The target was a DUF6984 domain-containing protein from Bacteroides, and its binding site was a stretch of strands bordered by loops. The binder was a 94-residue minibinder.

Target sequence: MRHPTALEIQLLEELICRSHNTFPLNWKSNLLVSDLSDGGMGSLALHPHGIDDYKEHHWGSQASDCLFDDIDGITVVASLYLDEKGELYELDIWKTNWNPLIDIPITYRDV

Starting binder: SEEIRQERKQISRVKFEYALLDFYGDVDTIVGSMEKEFEFRFGLEGNPKYDEVVKPFKDKLTELLNSGTLTEETAVAAFDEFFDKAYDIYEAQQ

The predicted pose of the binder on its target:
Amino acid sequence: MRHPTALEIQLLEELICRSHNTFPLNWKSNLLVSDLSDGGMGSLALHPHGIDDYKEHHWGSQASDCLFDDIDGITVVASLYLDEKGELYELDIWKTNWNPLIDIPITYRDV
Amino acid sequence: SEEIRQERKQISRVKFEYALLDFYGDVDTIVGSMEKEFEFRFGLEGNPKYDEVVKPFKDKLTELLNSGTLTEETAVAAFDEFFDKAYDIYEAQQ
Repeated sequence: MRHPTALEIQLLEELICRSHNTFPLNWKSNLLVSDLSDGGMGSLALHPHGIDDYKEHHWGSQASDCLFDDIDGITVVASLYLDEKGELYELDIWKTNWNPLIDIPITYRDV
Repeated sequence: SEEIRQERKQISRVKFEYALLDFYGDVDTIVGSMEKEFEFRFGLEGNPKYDEVVKPFKDKLTELLNSGTLTEETAVAAFDEFFDKAYDIYEAQQ
């Protein structure tokens, strides 16, 4: 587990804002992340309580999504998933040509 | 639950449809994209039961392509069957 980068936090803030869910105001301070083995597209397991208990949680729903373009111009879909209790579970980053992500930008658009 | 299965199937179906359009005629690449998705998301890499599910899916897409009947509709029908079988294996691991 590691701390999220500033750009990962900014993307998560956007996805939380787009969702119809309410999260604790301090969600950033306790959040740790783990890289998922997705071929370098940047998907993350989310640990909202800073505990490595991801295996104890189960996928519940998609809270929101957005689009951005990678530096190479390829469209990327970012999706926020919650567990069955409605807690932060996963950031899915799907680059639509299935190649590794180069960078997360600071602006996003609707799916 | 059945509701969760259907939501996850719909999400994966969108990715499959994108791969089908981008790589049309290249069944190996289309199926390879779905294999990556299922291996990382559902932890199915190296599971012999999953390997037995992937082959019929690839064979069905190849059959449809060779007979000139591979459309979004026929491909999605094959994908939906593949998804349900792969998801059954995933649920059995939980």

The binder's first helix ran past the target's Trp59, Gln62, Trp94 and Thr96. Its second helix met the target's Trp98, the loop from Leu36 to Asp38, and the acidic pair Glu90 and Asp92. Every structure and binding effect described here was predicted by computation, and none was measured. Each variant was built from and compared with the incumbent, the best design up to that point.

The first variant changed isoleucine 4 to asparagine and arginine 8 to valine in the first helix. Both old residues lay against the target's Trp59, and Ile4 also touched its Glu84. Predicted affinity for the target worsened sharply. Both replacements still touched Trp59, and Asn4 hydrogen-bonded to the backbone of the target's Gly60. They may have covered the tryptophan less well, but their effects could not be separated.

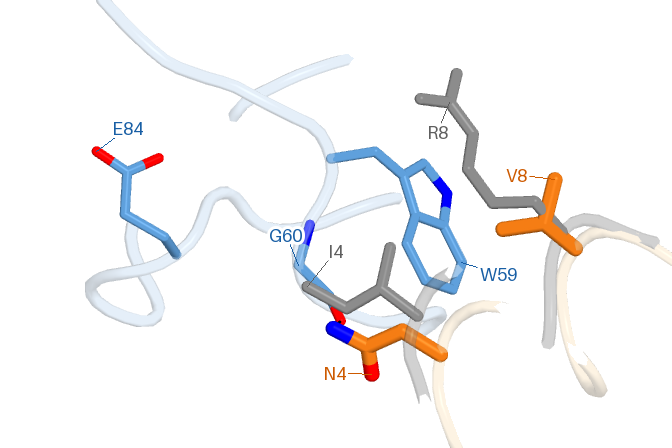
Isoleucine 4 to asparagine and arginine 8 to valine, with old side chains in gray, new ones in orange, and the target's Trp59, Gly60 and Glu84 in blue. Dashes in these pictures mark polar contacts in a single prediction; the discussion ignores those that don't recur across predictions.

Farther along that helix, lysine 15 to valine replaced a residue that formed a salt bridge with the target's Asp92 and leaned on its Trp94. The computed binding outcome was a wash, and the incumbent stayed. Val15 touched the target's Trp94 and Trp98, so added nonpolar contact may have offset the missing salt bridge.

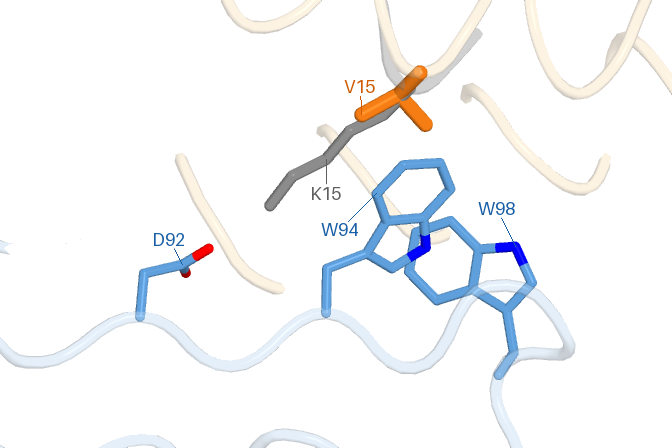
Lysine 15 to valine, beside the target's Asp92, Trp94 and Trp98.

Glutamate 7 to glutamine neutralized a first-helix residue that rested on the target's Trp59 and hydrogen-bonded to the backbone of its Gln62. The predicted verdict was an equivalent binder, and the substitution was not kept. Gln7 retained the tryptophan contact without the hydrogen bond, suggesting that a similarly shaped polar side chain was enough.

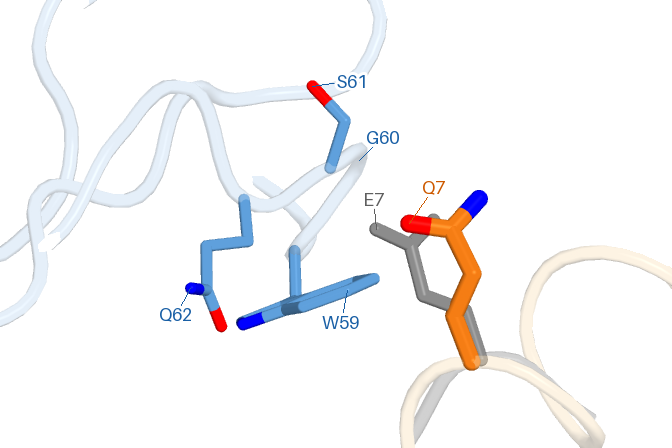
Glutamate 7 to glutamine, with the target's Trp59 through Gln62.

Arginine 8 to phenylalanine put an aromatic ring where the arginine had met the target's Trp59. Modelled affinity worsened. Phe8 still reached the tryptophan, while the binder's Ile4 lost touch with the target's Glu84. Arginine can lay its flat, positively charged tip over an indole ring, an attraction that a neutral ring may have failed to replace.

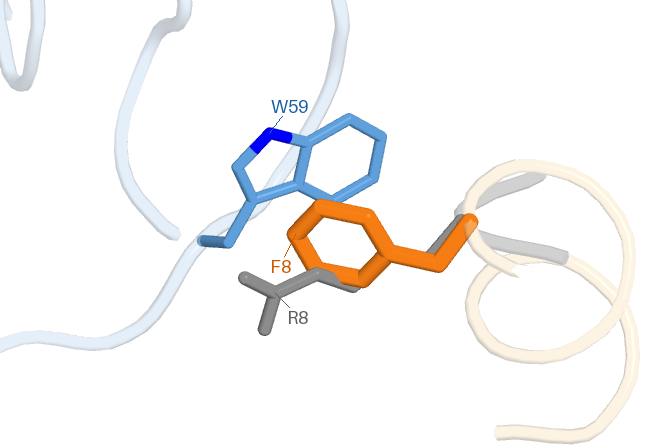
Arginine 8 to phenylalanine, next to the target's Trp59.

Arginine 8 to tyrosine brought a hydroxyl-bearing ring to the same contact with the target's Trp59. Against the incumbent, the predicted outcome was a loss. Tyr8 kept that contact, and the binder's Glu37 came close to the like-charged Asp92 of the target. A more polar ring apparently could not stand in for arginine either.

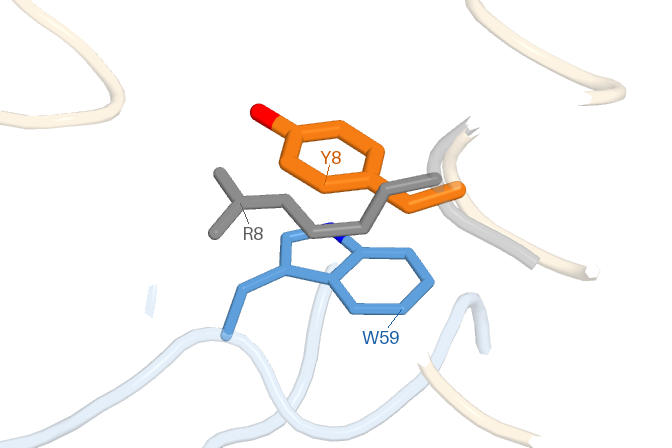
Arginine 8 to tyrosine, next to the target's Trp59.

Lysine 15 to aspartate reversed the charge of the residue facing the target's Asp92 and Trp94. The computed verdict was a severely impaired binder. The variant could not be placed reliably on the target, so its contacts were unknown. Since neutral valine had been tolerated, repulsion from Asp92 was a likelier cause than the missing salt bridge alone.

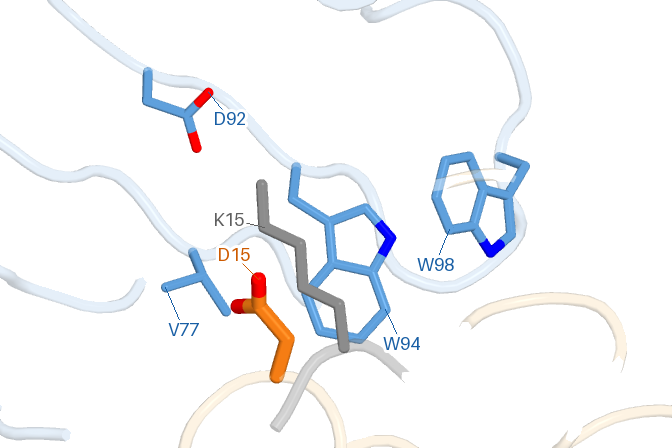
Lysine 15 to aspartate, with the target's Val77, Asp92, Trp94 and Trp98.

In the second helix, methionine 34 to proline replaced a residue that had no consistent contact with the target. Predicted affinity fell. Pro34 had none either, but the binder shifted, and its Phe23 left the target's Trp98. Proline lacks the backbone hydrogen that a helix uses for bonding, so it probably disturbed the scaffold behind the interface.

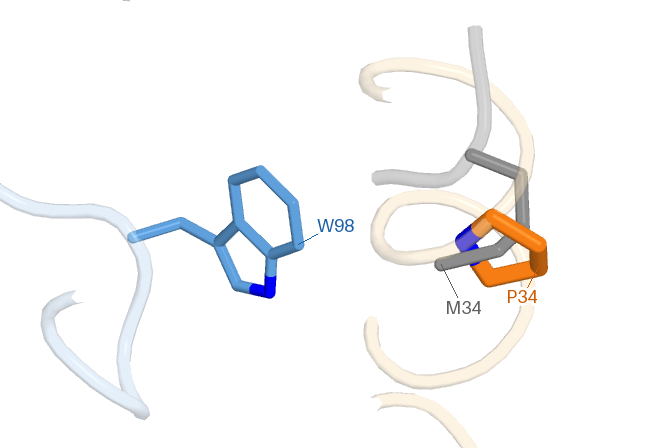
Methionine 34 to proline, with the target's Trp98.

Another variant combined isoleucine 4 to lysine with phenylalanine 23 to isoleucine. Ile4 had touched the target's Trp59 and Glu84, while Phe23, in the loop after the first helix, had touched the target's Trp98. The modelled binding outcome was a gain, and this variant became the incumbent. Lys4 lay along Trp59, hydrogen-bonded to its backbone and formed a salt bridge with Glu84. Ile23 only grazed the target's Thr96, and the binder's Tyr18 traded the target's Trp94 and Thr96 for Leu67 and Thr75. Lysine's long stem and charged tip seemed suited to a ring beside an acid, although this variant alone could not assign the credit.

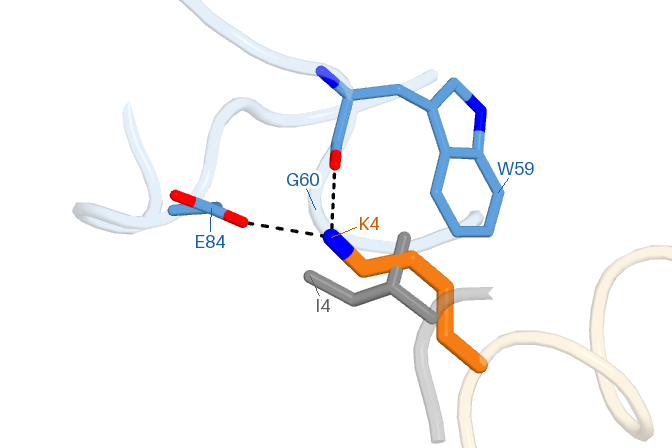
Isoleucine 4 to lysine, beside the target's Trp59, Gly60 and Glu84.

Tyrosine 18 to leucine then changed the first-helix residue that now rested on the target's Leu67 and Thr75. The predicted verdict was an improved binder, and Leu18 was carried forward with Lys4 and Ile23. The leucine kept the Leu67 contact, and the binder's Thr29 reached the target's Asn97. A smaller, wholly nonpolar side chain may have let the helix settle more comfortably against the strands.

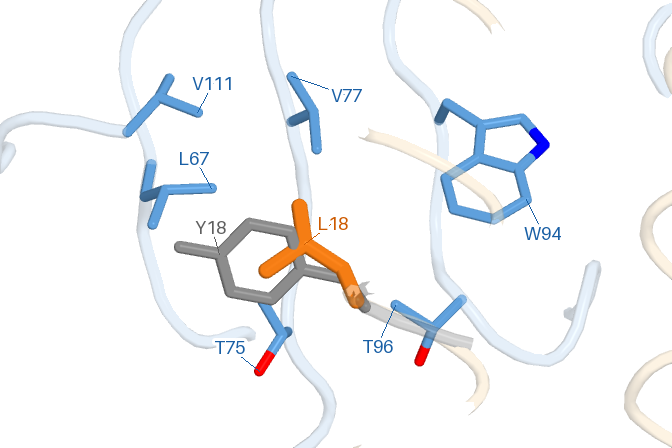
Tyrosine 18 to leucine, among the target's Leu67, Thr75, Val77, Trp94, Thr96 and Val111.

Arginine 8 to lysine exchanged one positive side chain for another against the target's Trp59. Computed affinity dropped steeply, and no dependable binding arrangement emerged. Alongside the phenylalanine and tyrosine variants, this suggested that position 8 needed both a positive charge and a flat end group, which arginine combines.

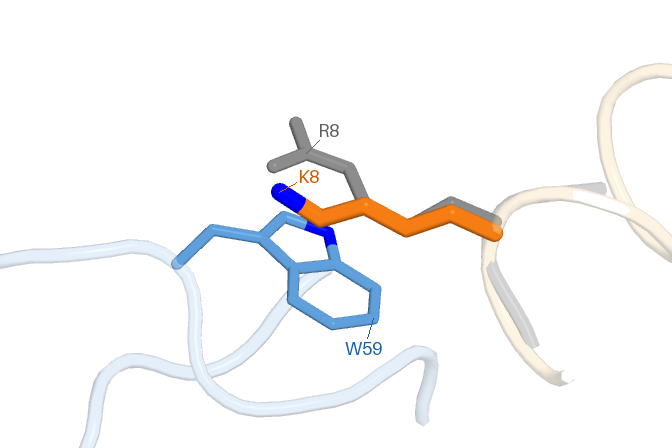
Arginine 8 to lysine, with the target's Trp59.

Lysine 4 to arginine made the opposite exchange, at the residue that engaged the target's Trp59 and Glu84. Relative to the incumbent, the expected binding outcome was a loss. Arg4 preserved the tryptophan contact and the backbone hydrogen bond but not the salt bridge. Lysine's geometry probably let it serve both partners at once.

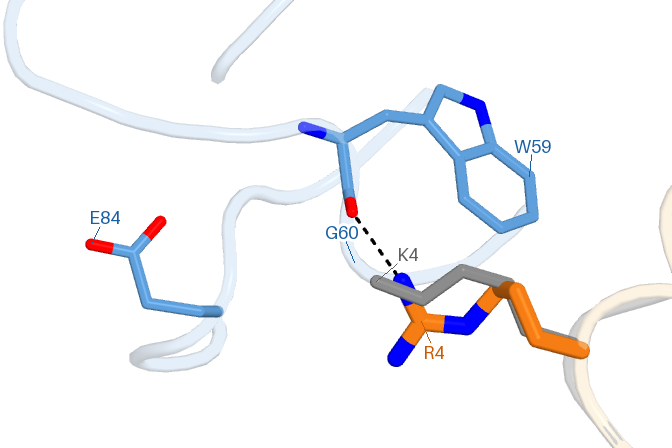
Lysine 4 to arginine, beside the target's Trp59, Gly60 and Glu84.

Glutamate 7 to leucine placed a nonpolar side chain where the glutamate had touched the target's Trp59 and Ser61 and bonded to the backbone of its Gln62. The modelled verdict was a greatly impaired binder, whose position on the target was uncertain. Glutamine had been tolerated in the starting design, so the trouble was more plausibly lost polarity or a branched shape than lost charge.

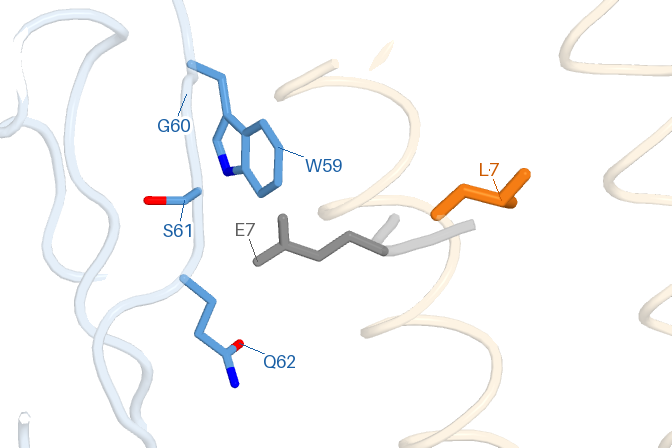
Glutamate 7 to leucine, with the variant superimposed on the earlier design's pose beside the target's Trp59 through Gln62.

Isoleucine 23 to phenylalanine restored the original loop residue, in place of one that merely brushed the target's Thr96. Predicted affinity improved, and this variant became the incumbent. Phe23 now nestled against the target's Ile74, Thr96 and Asn97, and the binder's Glu37 gained a hydrogen bond to the target's Trp94. The larger ring likely filled space that isoleucine could not. The result also pointed to Lys4 as the source of the earlier paired gain, although position 18 had changed in between.

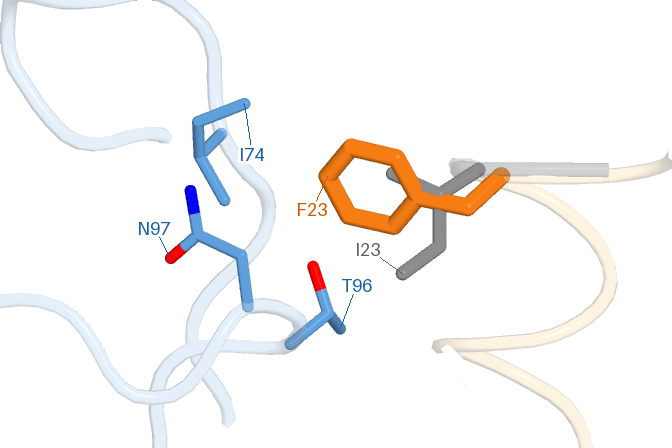
Isoleucine 23 to phenylalanine, with the target's Ile74, Thr96 and Asn97.

Phenylalanine 23 to glutamine put a flexible amide in place of the ring lying on the target's Ile74, Thr96 and Asn97. The computed binding outcome was a large loss. Gln23 found no lasting contact, the binder's Asp22 lost its bond to the backbone of the target's Thr75, and the binder's Lys4 lost its salt bridge. The ring may therefore have steadied the interface well beyond its own neighbors.

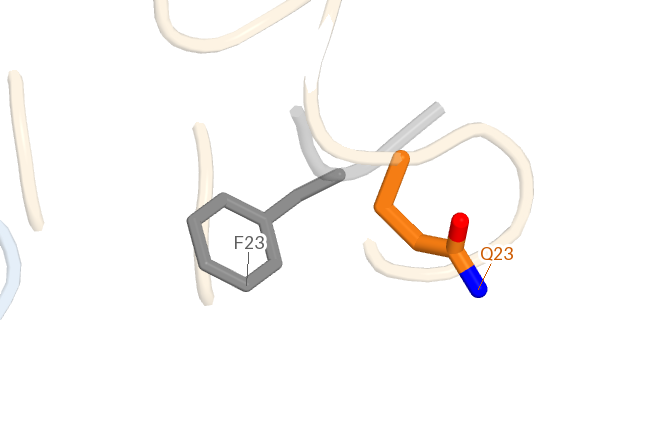
Phenylalanine 23 to glutamine, with the old binder superimposed on the new pose and no target residue near enough to draw.

Phenylalanine 23 to leucine was paired with arginine 41 to alanine. Phe23 had occupied the target's Ile74, Thr96 and Asn97 patch, while Arg41, in the second helix, had formed salt bridges with the target's Glu90 and Asp92. The predicted verdict was an impaired binder. Leu23 reached only Asn97, Ala41 made no consistent contact, and the binder's Leu18 parted from the target's Leu67 and Val77. Reduced packing, lost charge pairing or both could have been responsible.

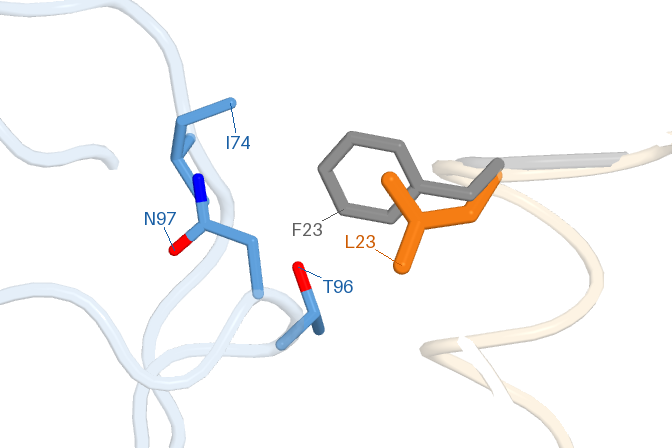
Phenylalanine 23 to leucine, with the target's Ile74, Thr96 and Asn97.

Aspartate 22 to asparagine came together with phenylalanine 40 to leucine. Asp22, at the end of the first helix, had hydrogen-bonded to the target's Thr75 and Thr96. Phe40, in the second, had lain against the target's Leu36, Ser37, Asp38 and Trp98. Modelled affinity worsened greatly. Asn22 only skimmed the threonines, and Leu40 kept Asp38 alone. Both substitutions gave up contacts, so neither could be singled out as the cause.

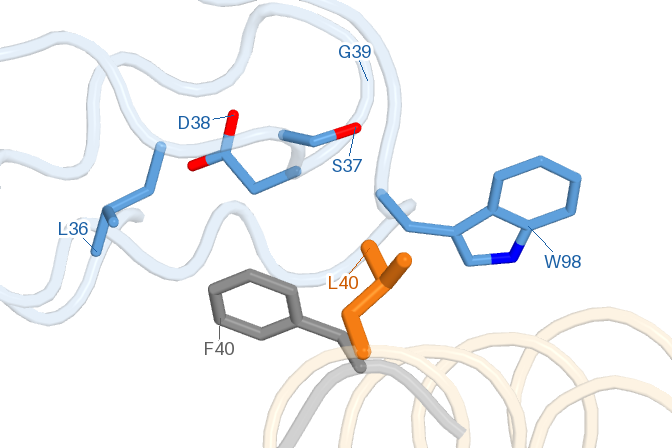
Phenylalanine 40 to leucine, beside the target's Leu36 through Gly39 and Trp98.

Aspartate 22 to leucine, made on its own, changed the residue bonded to the target's Thr75 and Thr96. With the incumbent as the point of comparison, the predicted outcome was a large loss. Leu22 touched the target's Leu67 instead, the binder shifted, and its Lys4 came away from the target's Trp59 and Glu84. The aspartate's hydrogen bonds, which a leucine side chain cannot make, probably held the helix in register.

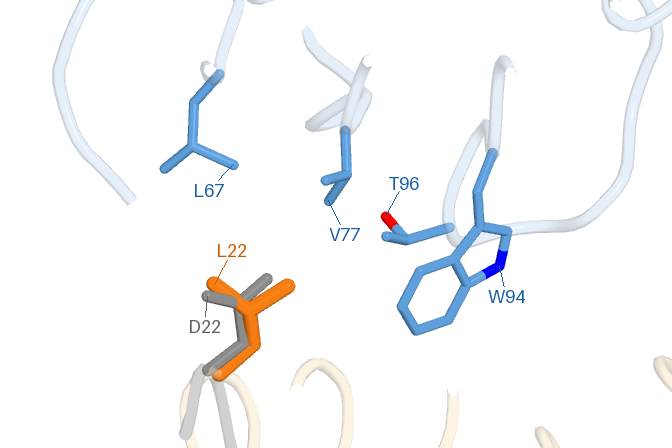
Aspartate 22 to leucine, with the old binder superimposed on the new pose near the target's Leu67, Val77, Trp94 and Thr96.

The best design overall was the variant that restored Phe23. It differed from the start only by isoleucine 4 to lysine and tyrosine 18 to leucine, yet it was predicted to bind far better, and its interface was modelled with confidence.

Final binder: SEEKRQERKQISRVKFELALLDFYGDVDTIVGSMEKEFEFRFGLEGNPKYDEVVKPFKDKLTELLNSGTLTEETAVAAFDEFFDKAYDIYEAQQ

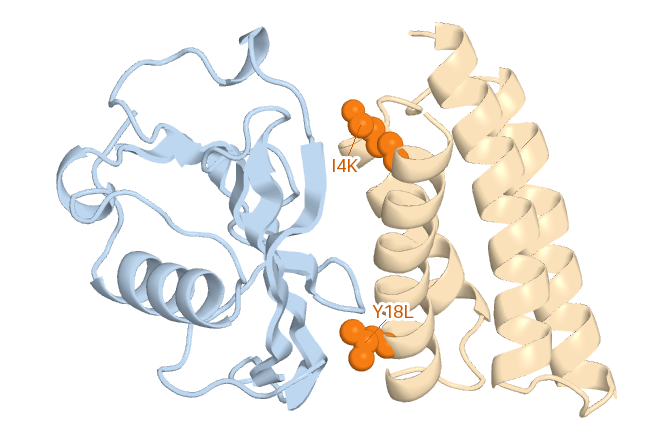
The whole final complex, with the target in pale blue, the binder in pale orange and the side chains that differ from the start as orange spheres.

Against this target, the predictions favored a binder that surrounded the target's Trp59 with Lys4, Glu7, Arg8 and Ile11. Position 4 did best with lysine, which also reached the target's Glu84, position 7 with a polar side chain, and position 8 with arginine specifically. Farther along, they favored a compact nonpolar Leu18 against the target's Leu67 and Val77, a hydrogen-bonding Asp22 at its Thr75 and Thr96, and an aromatic Phe23 by its Ile74 and Asn97. Position 15 accepted lysine or valine. In the second helix, Phe40 covered the target's loop around Ser37 and Arg41 paired with its Glu90 and Asp92; both seemed worth keeping, though neither was changed alone. The predictions disfavored a negative charge at position 15, leucine at 7 or 22, a smaller or polar side chain at 23, proline at 34, and exchanges between lysine and arginine at 4 or 8.